The target is a cupin domain-containing protein from Bacteroidota.

Target sequence: MKAYRLFTTADGHSAFEEGKITTLQHIAADYFFIQEDDASRLAFDWHPAPRRQVVITLRGTLEFTVTDGSTFLLQPGDILVAADISGSGHKWRRLSEESWVRAYVVLEDGKDDGFVVNGK

Starting minibinder sequence: GKAKLEVELTEEILRKAVAAAKKYPAKSYRVEAVPSADAPAGEGIKTPYLLIVHVPKGYTAKVEPLKDDQ

Computed backbone of the complex, before any changes:
């Protein structure tokens, strides 16, 4: 499963890596929730992730921007590991007419997120 | 909280969830494991959009409307 991971750099900024979540991943979670944005929600300015979480995009297309200005897209079926829980954070904007629908899997502290960096 | 949910995520589950999200209006939900003294372990529990969770013995999966707080 295609994925990106947001993380906080040593100098307090957000960056990302491209990778994957394995096809048989069982993710240990405190809880999870599904959220649909209001149709008027088009963007969310700079913020860190509120907690370590796996974000599964089910509907909509979003552009995420990290501190150095580089971007990646989340499309339906794409996964984000949001682990930039401190520092300047990231921002996003909705590119699709469809509202963003996603599941948040809130990770237990200290548990592995199952992300494997591409480079292989 | 000590995590009592396992979220099962496979390419097939994800594909089905994406397809369901196109077909049905979304209503925001929260899912958590709650204690239930006589409950057997829950395996393969379907949640909204056919996402699959498991809970240990003594717990059930509670699905409730999400408050607008995110």
């Amino acid at each position: 499963m295609k994925a990106y991971r947001l993380f906080t750099t040593a100098d307090g900024h957000s960056a990302f890596e491209e990778g994957k979540i394995t096809t048989l991943q069982h993710i240990a979670a405190d809880y999870f929730f599904i959220q649909e944005d209001d149709a008027s929600r088009l963007a969310f300015d700079w913020h860190p992730a509120p907690r370590r979480q796996v974000v599964i995009t089910l509907r909509g297309t979003l552009e995420f921007t990290v501190t150095d200005g580089s971007t990646f897209l989340l499309q339906p079926g794409d996964i984000l590991v949001a682990a930039d829980i401190s520092g300047s954070g990231h921002k996003w904007r909705r590119l699709s007419e469809e509202s963003w629908v996603r599941a948040y899997v809130v990770l237990e502290d200290g548990k592995d997120d199952g992300f494997v960096v591409n480079g292989k | 909280g000590k995590a009592k949910l396992e979220v099962e995520l496979t390419e097939e589950i994800l594909r089905k969830a994406v397809a369901a999200a196109k077909k049905y209006p979304a209503k925001s939900y929260r899912v958590e494991a709650v204690p239930s003294a006589d409950a057997p372990a829950g395996e393969g529990i379907k949640t909204p959009y056919l996402l699959i969770v498991h809970v240990p013995k003594g717990y059930t999966a509670k699905v409730e409307p999400l408050k607008d707080d995110q």

Nothing here comes from a measurement; every structure and every effect on binding is a computed prediction.

## Variant 1: V7Q, R30W

Carrying V7Q and R30W, the binder is predicted to bind far more weakly than the starting design, our current lead. Binder Val7 pairs its backbone with target Ile27 and rests against target Phe32 and Val105, while binder Arg30 lies on target Tyr31. The variant cannot be placed reliably. Polar glutamine probably suits Val7's greasy surroundings poorly, though the bulky tryptophan may also matter.

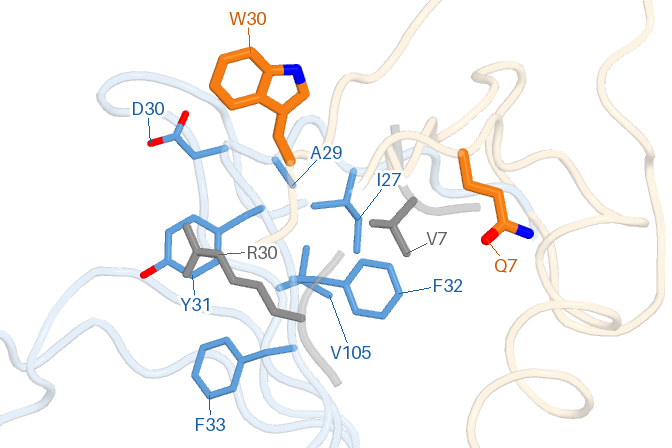
V7Q and R30W overlaid on the earlier pose near target Ile27, Tyr31, Phe32 and Val105, with old side chains gray, new ones orange and target residues blue. Here and below, any dashes link polar atoms that lie close in one sampled model; only those that persist from model to model count as bonds in the text.

## Variant 2: K22R, S28Q

K22R and S28Q on the binder: predicted binding goes up. Binder Ser28 hydrogen-bonds to the backbone of target Glu36; the longer Gln28 keeps that bond and also lies against target Gln35 and Glu36. Binder position 22 makes no lasting contact either way, so glutamine is the likelier, though unproven, contributor. Both substitutions pass into the current lead.

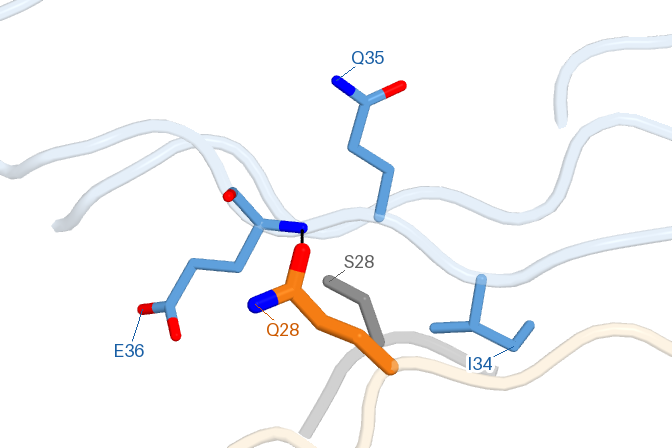
S28Q beside target Ile34, Gln35 and Glu36.

## Variant 3: L5F, T47L

With L5F and T47L, interaction with the target is expected to be disfavoured. Binder Phe5 keeps leucine's contacts with target Ala29 and Tyr31 and adds Asp30 and Phe32, and binder position 47 still touches that Phe32. However, binder Ala26 leaves target Val101, and binder Val53 leaves target Phe32. Touching more residues need not mean fitting better, and the lead stands.

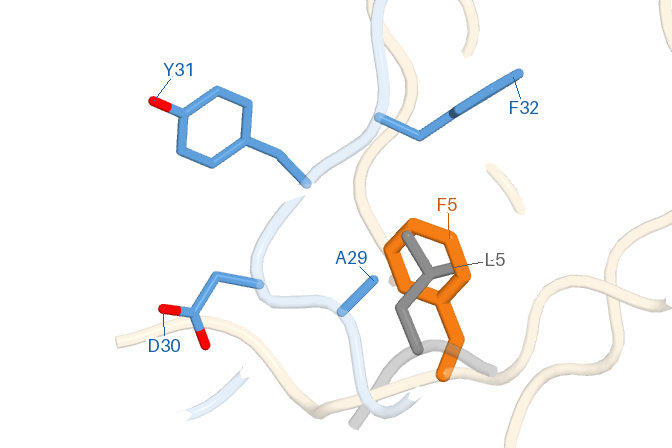
L5F beside target Ala29, Asp30, Tyr31 and Phe32.

## Variant 4: K2P, Y49G, L51F, L66Y

Carrying K2P, Y49G, L51F and L66Y, the binder improves in predicted binding. Binder Leu51 reaches only target Phe32, whereas Phe51 also reaches Ile34, Ile56, Leu58 and Ala103. Binder Gly49 largely gives up tyrosine's hold on target Ile34 and Leu58, so the new ring may be taking over that hydrophobic surface.

Binder Tyr66 stays on target Phe33, binder Asp68 joins it, and both gain backbone hydrogen bonds to target Gln35. Binder Pro2 only grazes the target. No substitution can be credited alone, and all four enter the current lead.

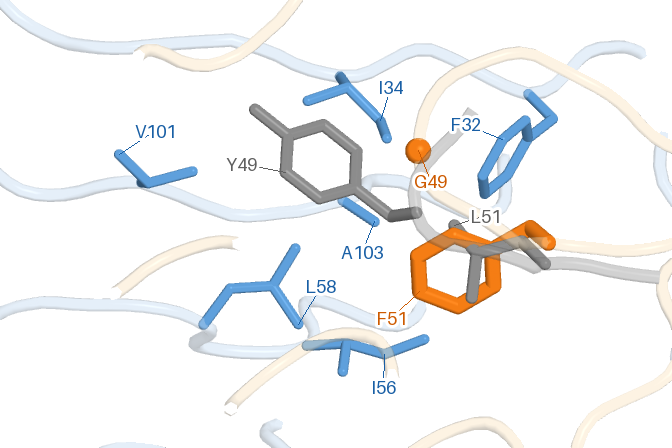
L51F and Y49G among target Phe32, Ile34, Ile56, Leu58 and Ala103.

## Variant 5: A3V, L9Q, Q28L, F51Q

A3V, L9Q, Q28L and F51Q on the binder: predicted binding falls steeply, and no dependable complex emerges. In the lead, binder Leu9 nestles against target Met1, Ile27 and Ile56, and binder Phe51 covers the adjoining hydrophobic patch. Glutamine at either site would probably bury an amide without hydrogen-bond partners. The lead is retained.

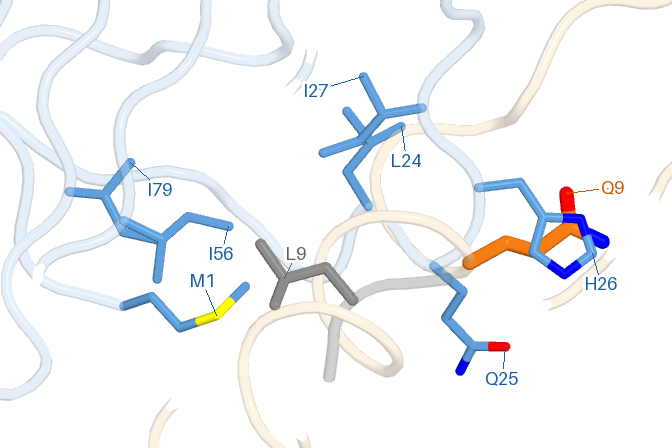
L9Q overlaid on the earlier pose near target Met1, Ile27 and Ile56.

## Variant 6: A3P, A26P, K46E, H54Y

Under A3P, A26P, K46E and H54Y, the modelled interaction is disfavoured. Binder Pro26 loses alanine's backbone hydrogen bond to target Glu36, a plausible cost given that proline has no amide hydrogen. Binder Pro3 trades target Glu108 for Ala28, binder Tyr54 stays on target His26, and position 46 remains uninvolved. None is kept.

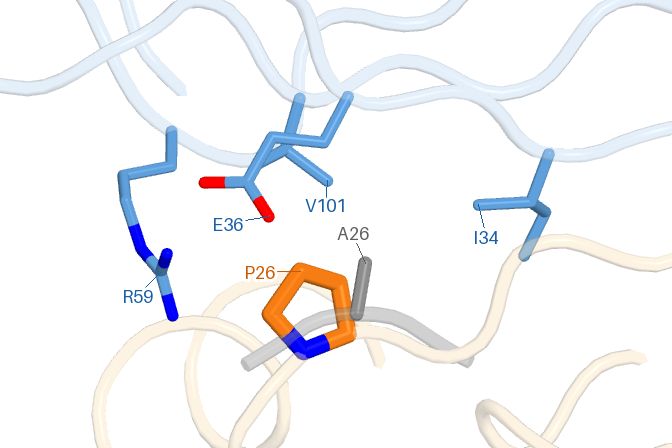
A26P near target Glu36 and Val101.

## Variant 7: L5F, Y29I

Carrying L5F and Y29I, the binder is predicted to bind less well than the current lead. Binder Phe5 again spreads onto target Asp30 and Phe32. Binder Ile29 keeps its backbone pairing with target Ile34 but lacks tyrosine's reach to Phe32, and binder Phe51 slips off target Ile34. Either substitution could be responsible, and both are dropped.

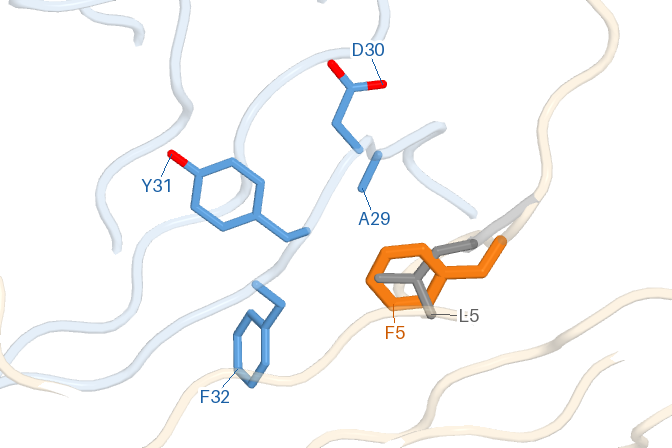
L5F with target Ala29 through Phe32.

## Variant 8: G1Y, E8K

G1Y and E8K on the binder: computed binding drops sharply. Binder position 1 has no stable contact before or after. Binder Lys8 lies on target His26 as glutamate does, but binder His54 loses that histidine and binder Ala3 loses target Glu108. Charge reversal may contribute, though the contacts hardly explain so large a fall. The lead holds.

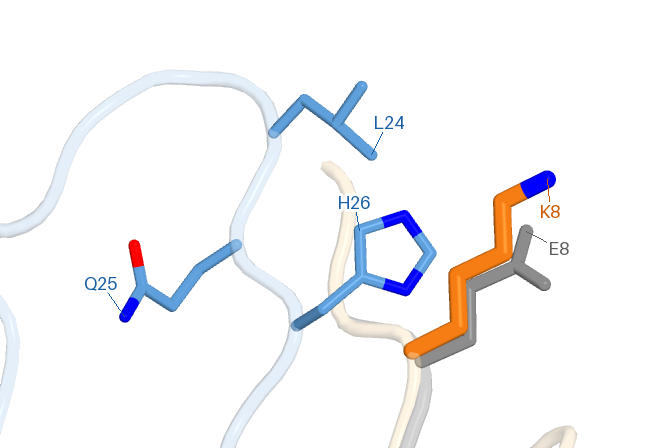
E8K beside target Leu24, Gln25 and His26.

## Variant 9: A3L, L5V, E11K, L14F

With A3L, L5V, E11K and L14F, interaction is expected to be strongly disfavoured. On the binder's helix, Leu14 touches target Met1 and Gly77; Phe14 exchanges Gly77 for Ile56 and Ile79. Binder Leu9 meanwhile loses target Met1, suggesting that the ring crowds its neighbours. Binder Leu3 and Lys11 only brush the target, while Val5 keeps leucine's partners. All four are set aside.

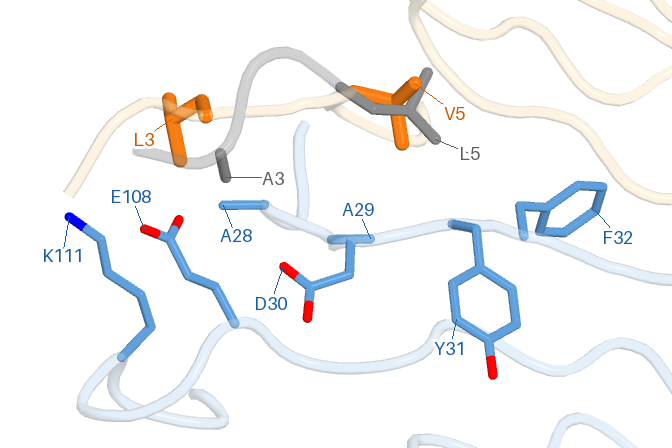
L5V and A3L near target Ala29, Tyr31 and Glu108.

## Variant 10: L5V, V31I

Carrying L5V and V31I, the binder is impaired in predicted binding. Both positions keep their backbone hydrogen bonds, but binder Val5 now misses target Tyr31, and binder Ile31 loses valine's packing against target Phe32. Side-chain shape seems to matter even in conservative swaps. A new salt bridge from binder Asp69 to target Arg41 does not compensate, and the lead stays.

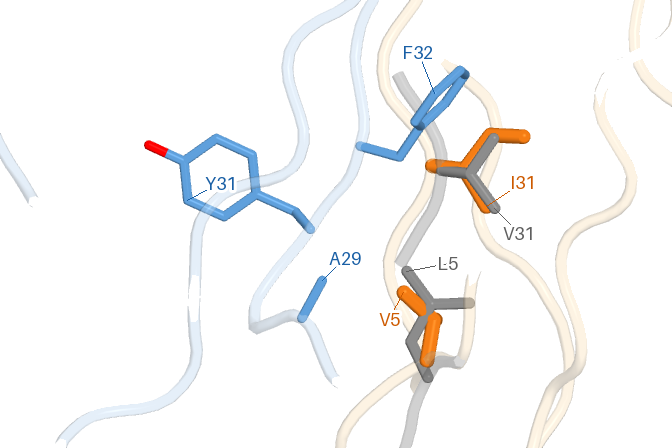
L5V and V31I beside target Ala29, Tyr31 and Phe32.

## Variant 11: A3P, Y29I, H54Y, E64T

A3P, Y29I, H54Y and E64T on the binder: predicted binding is down against the current lead. Binder Ile29 again loses target Phe32, and binder Tyr66 and Asp68 lose their backbone bonds to target Gln35; either loss could matter. Binder Pro3 and Tyr54 behave as in variant 6, and position 64 makes no lasting contact. Nothing carries forward.

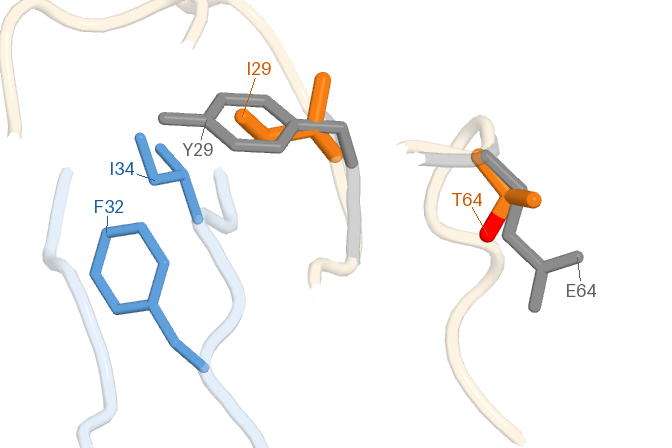
Y29I and E64T, shown with target Phe32 and Ile34.

## Variant 12: A21I, R30I, F51Y, Y66E

Under A21I, R30I, F51Y and Y66E, the modelled interaction is heavily disfavoured, leaving no trustworthy structure to inspect. Judging from the lead, binder Tyr51 would push a hydroxyl into the hydrophobic patch, binder Ile21 might crowd target Leu58, and binder Glu66 would replace a ring with a charge beside target Phe33. The lead is unchanged.

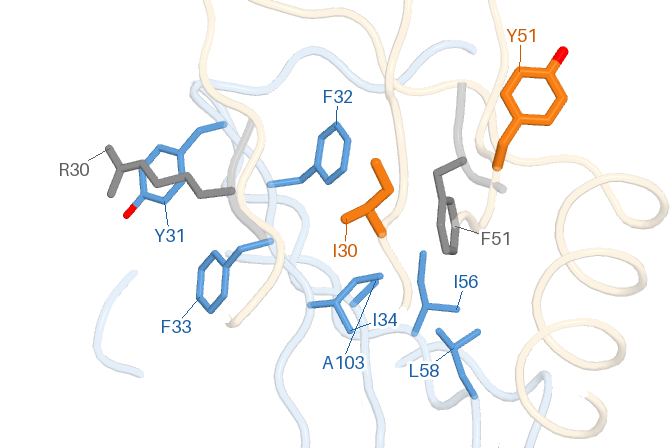
F51Y and R30I with target Tyr31, Phe32, Ile34, Ile56 and Leu58.

## Variant 13: E6N, V7T, E8K, Y66F

Carrying E6N, V7T, E8K and Y66F, the binder is predicted to bind far less well, and its pose shifts. Binder positions 6 and 8 leave target His26, while position 7 abandons its pairing with target Ile27 to touch Leu58 and Pro76. Binder Phe66 remains on target Phe33 but loses the Gln35 bond. The displaced first strand is the likeliest cause, and the variant is discarded.

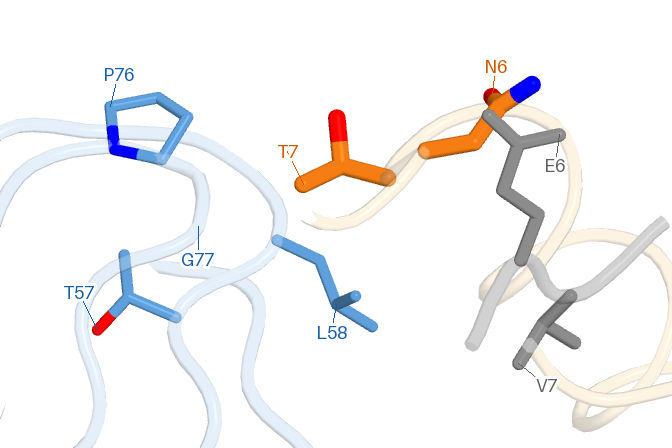
V7T and E6N near target Leu58 and Pro76, with the old binder overlaid on the new pose.

## Variant 14: A3P, K4A, Y24E, Y29I

A3P, K4A, Y24E and Y29I on the binder: computed binding declines. Binder Glu24 preserves the backbone bond to target Arg59, and binder Ala4 takes over target Glu108 from position 3. The cost may lie in binder Ile29 once more missing target Phe32, or in binder Leu5 losing its packing against target Ala29 and Tyr31. The lead remains.

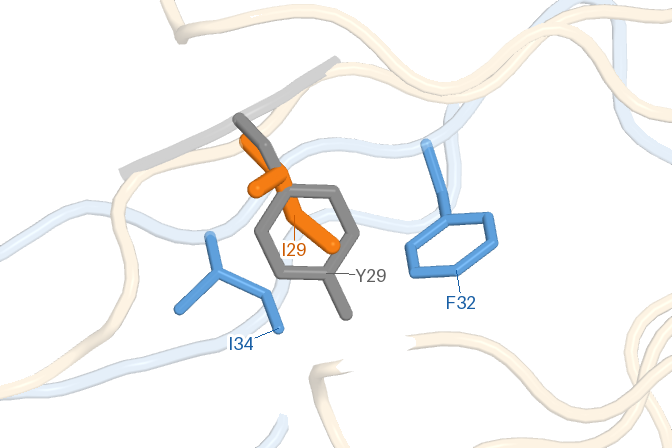
Y29I beside target Phe32 and Ile34.

## Variant 15: E6D, L9V, R30H, F51Y

With E6D, L9V, R30H and F51Y, interaction is expected to be strongly disfavoured. Binder Tyr51 holds none of phenylalanine's contacts, consistent with a patch that rejects polar groups. The shorter binder Val9 retains target Ile56 but loses Met1 and Ile27. Binder Asp6 and His30 keep their predecessors' partners and so look less culpable. None is adopted.

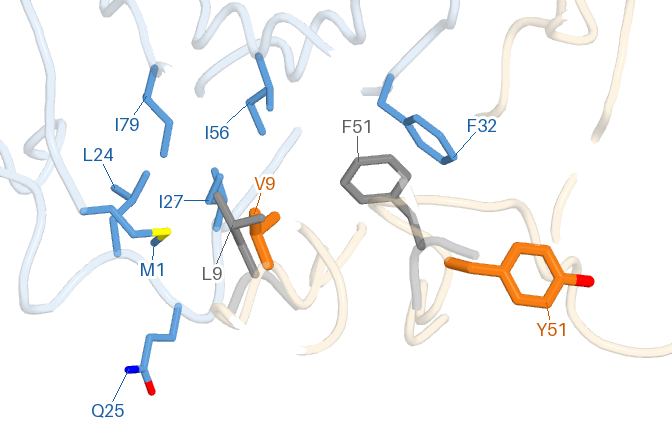
L9V and F51Y near target Met1, Ile27, Phe32 and Ile56.

## Variant 16: E6K, E11Y

Carrying E6K and E11Y, the binder is essentially unchanged in predicted binding. Binder Lys6 still touches target His26 but loses glutamate's hydrogen bond. Binder Tyr11 stays on target Met1, bonds to its backbone and also reaches target Leu24. These effects may cancel, or each may be small. The current lead is kept.

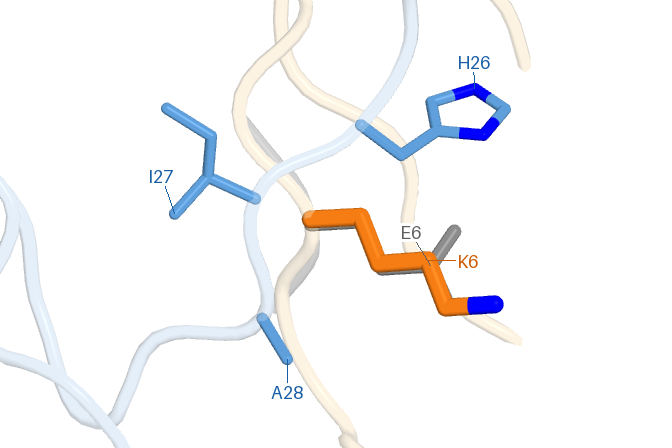
E6K beside target His26, Ile27 and Ala28.

## Variant 17: E6K, V7L, R15K, Q28V

E6K, V7L, R15K and Q28V on the binder: predicted binding goes down. Binder Val28 cannot make glutamine's side-chain hydrogen bond to target Glu36, and binder Lys6 now leaves target His26; both are plausible costs. Binder Leu7 preserves valine's contacts, and position 15 stays out of the interface. The lead stands.

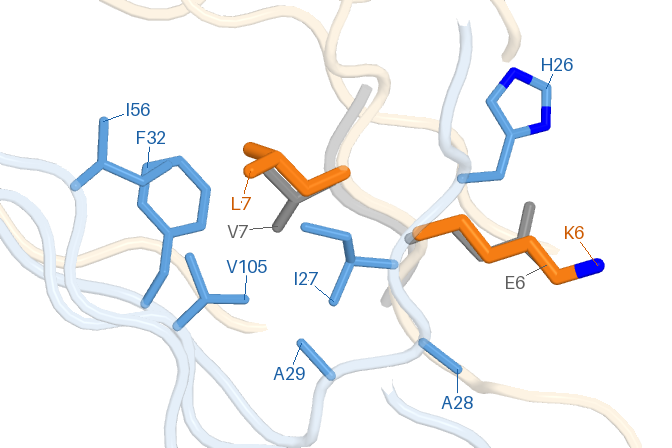
V7L and E6K near target His26, Ile27, Phe32 and Val105.

## Variant 18: L5H, Y24F, Q28V, V31P

Under L5H, Y24F, Q28V and V31P, the modelled interaction is severely disfavoured. Binder Pro31 loses the backbone hydrogen bond to target Phe32, probably weakening the strand pairing. Binder Val28 again scarcely reaches the target, and binder His5 trades target Tyr31 for a bond to the Asp30 backbone. Binder Phe24 keeps its bond to target Arg59. The variant is not kept.

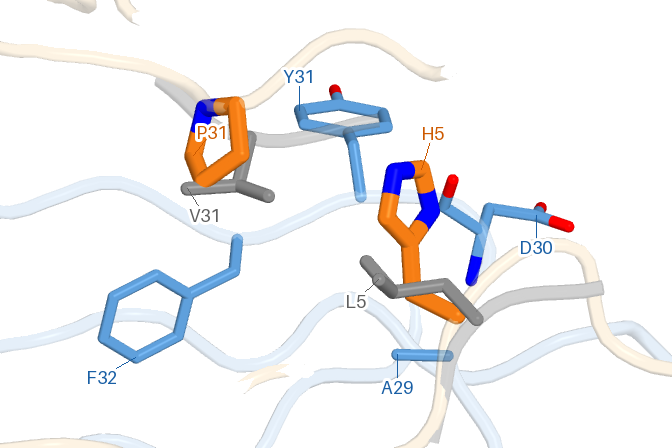
L5H and V31P beside target Ala29, Asp30, Tyr31 and Phe32.

## What the predictions favour

The best design is variant 4, which carries K2P, K22R, S28Q, Y49G, L51F and L66Y and is predicted to bind far better than the start.

Final sequence: GPAKLEVELTEEILRKAVAAARKYPAKQYRVEAVPSADAPAGEGIKTPGLFIVHVPKGYTAKVEPYKDDQ

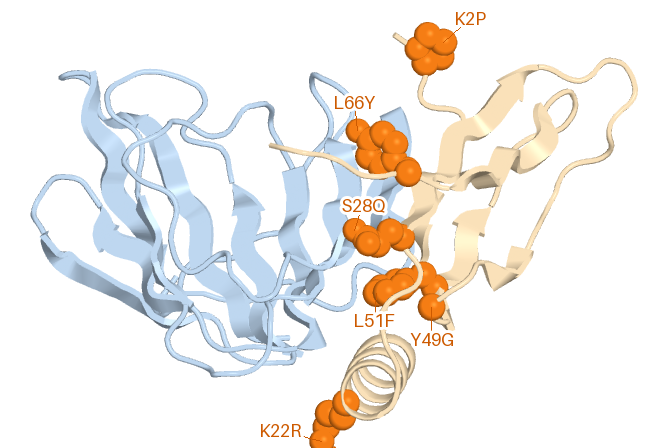
The final complex, with the target pale blue, the binder pale orange and side chains that differ from the start as orange spheres.

The predictions favour a binder that pairs backbones with the target along two stretches: binder positions 5, 7 and 9 with target Ala29, Ile27 and Gln25, and binder positions 29 and 31 with target Ile34 and Phe32. They also favour closely fitted hydrophobic packing from binder Leu5, Val7, Leu9, Leu14, Tyr29 and Val31, with binder Phe51 spanning target Phe32, Ile34, Ile56, Leu58 and Ala103. Around this core, they favour a long hydrogen-bond donor at binder position 28 for target Glu36, an aromatic ring at 66 against target Phe33, and glutamate at 8 beside target His26.

Because the substitutions come in groups, the cautions are inferences. The predictions argue against polar side chains at binder positions 7, 9 and 51, proline at 26 or 31, extra bulk at 5 or 14, isoleucine at 29, and lysine at 8.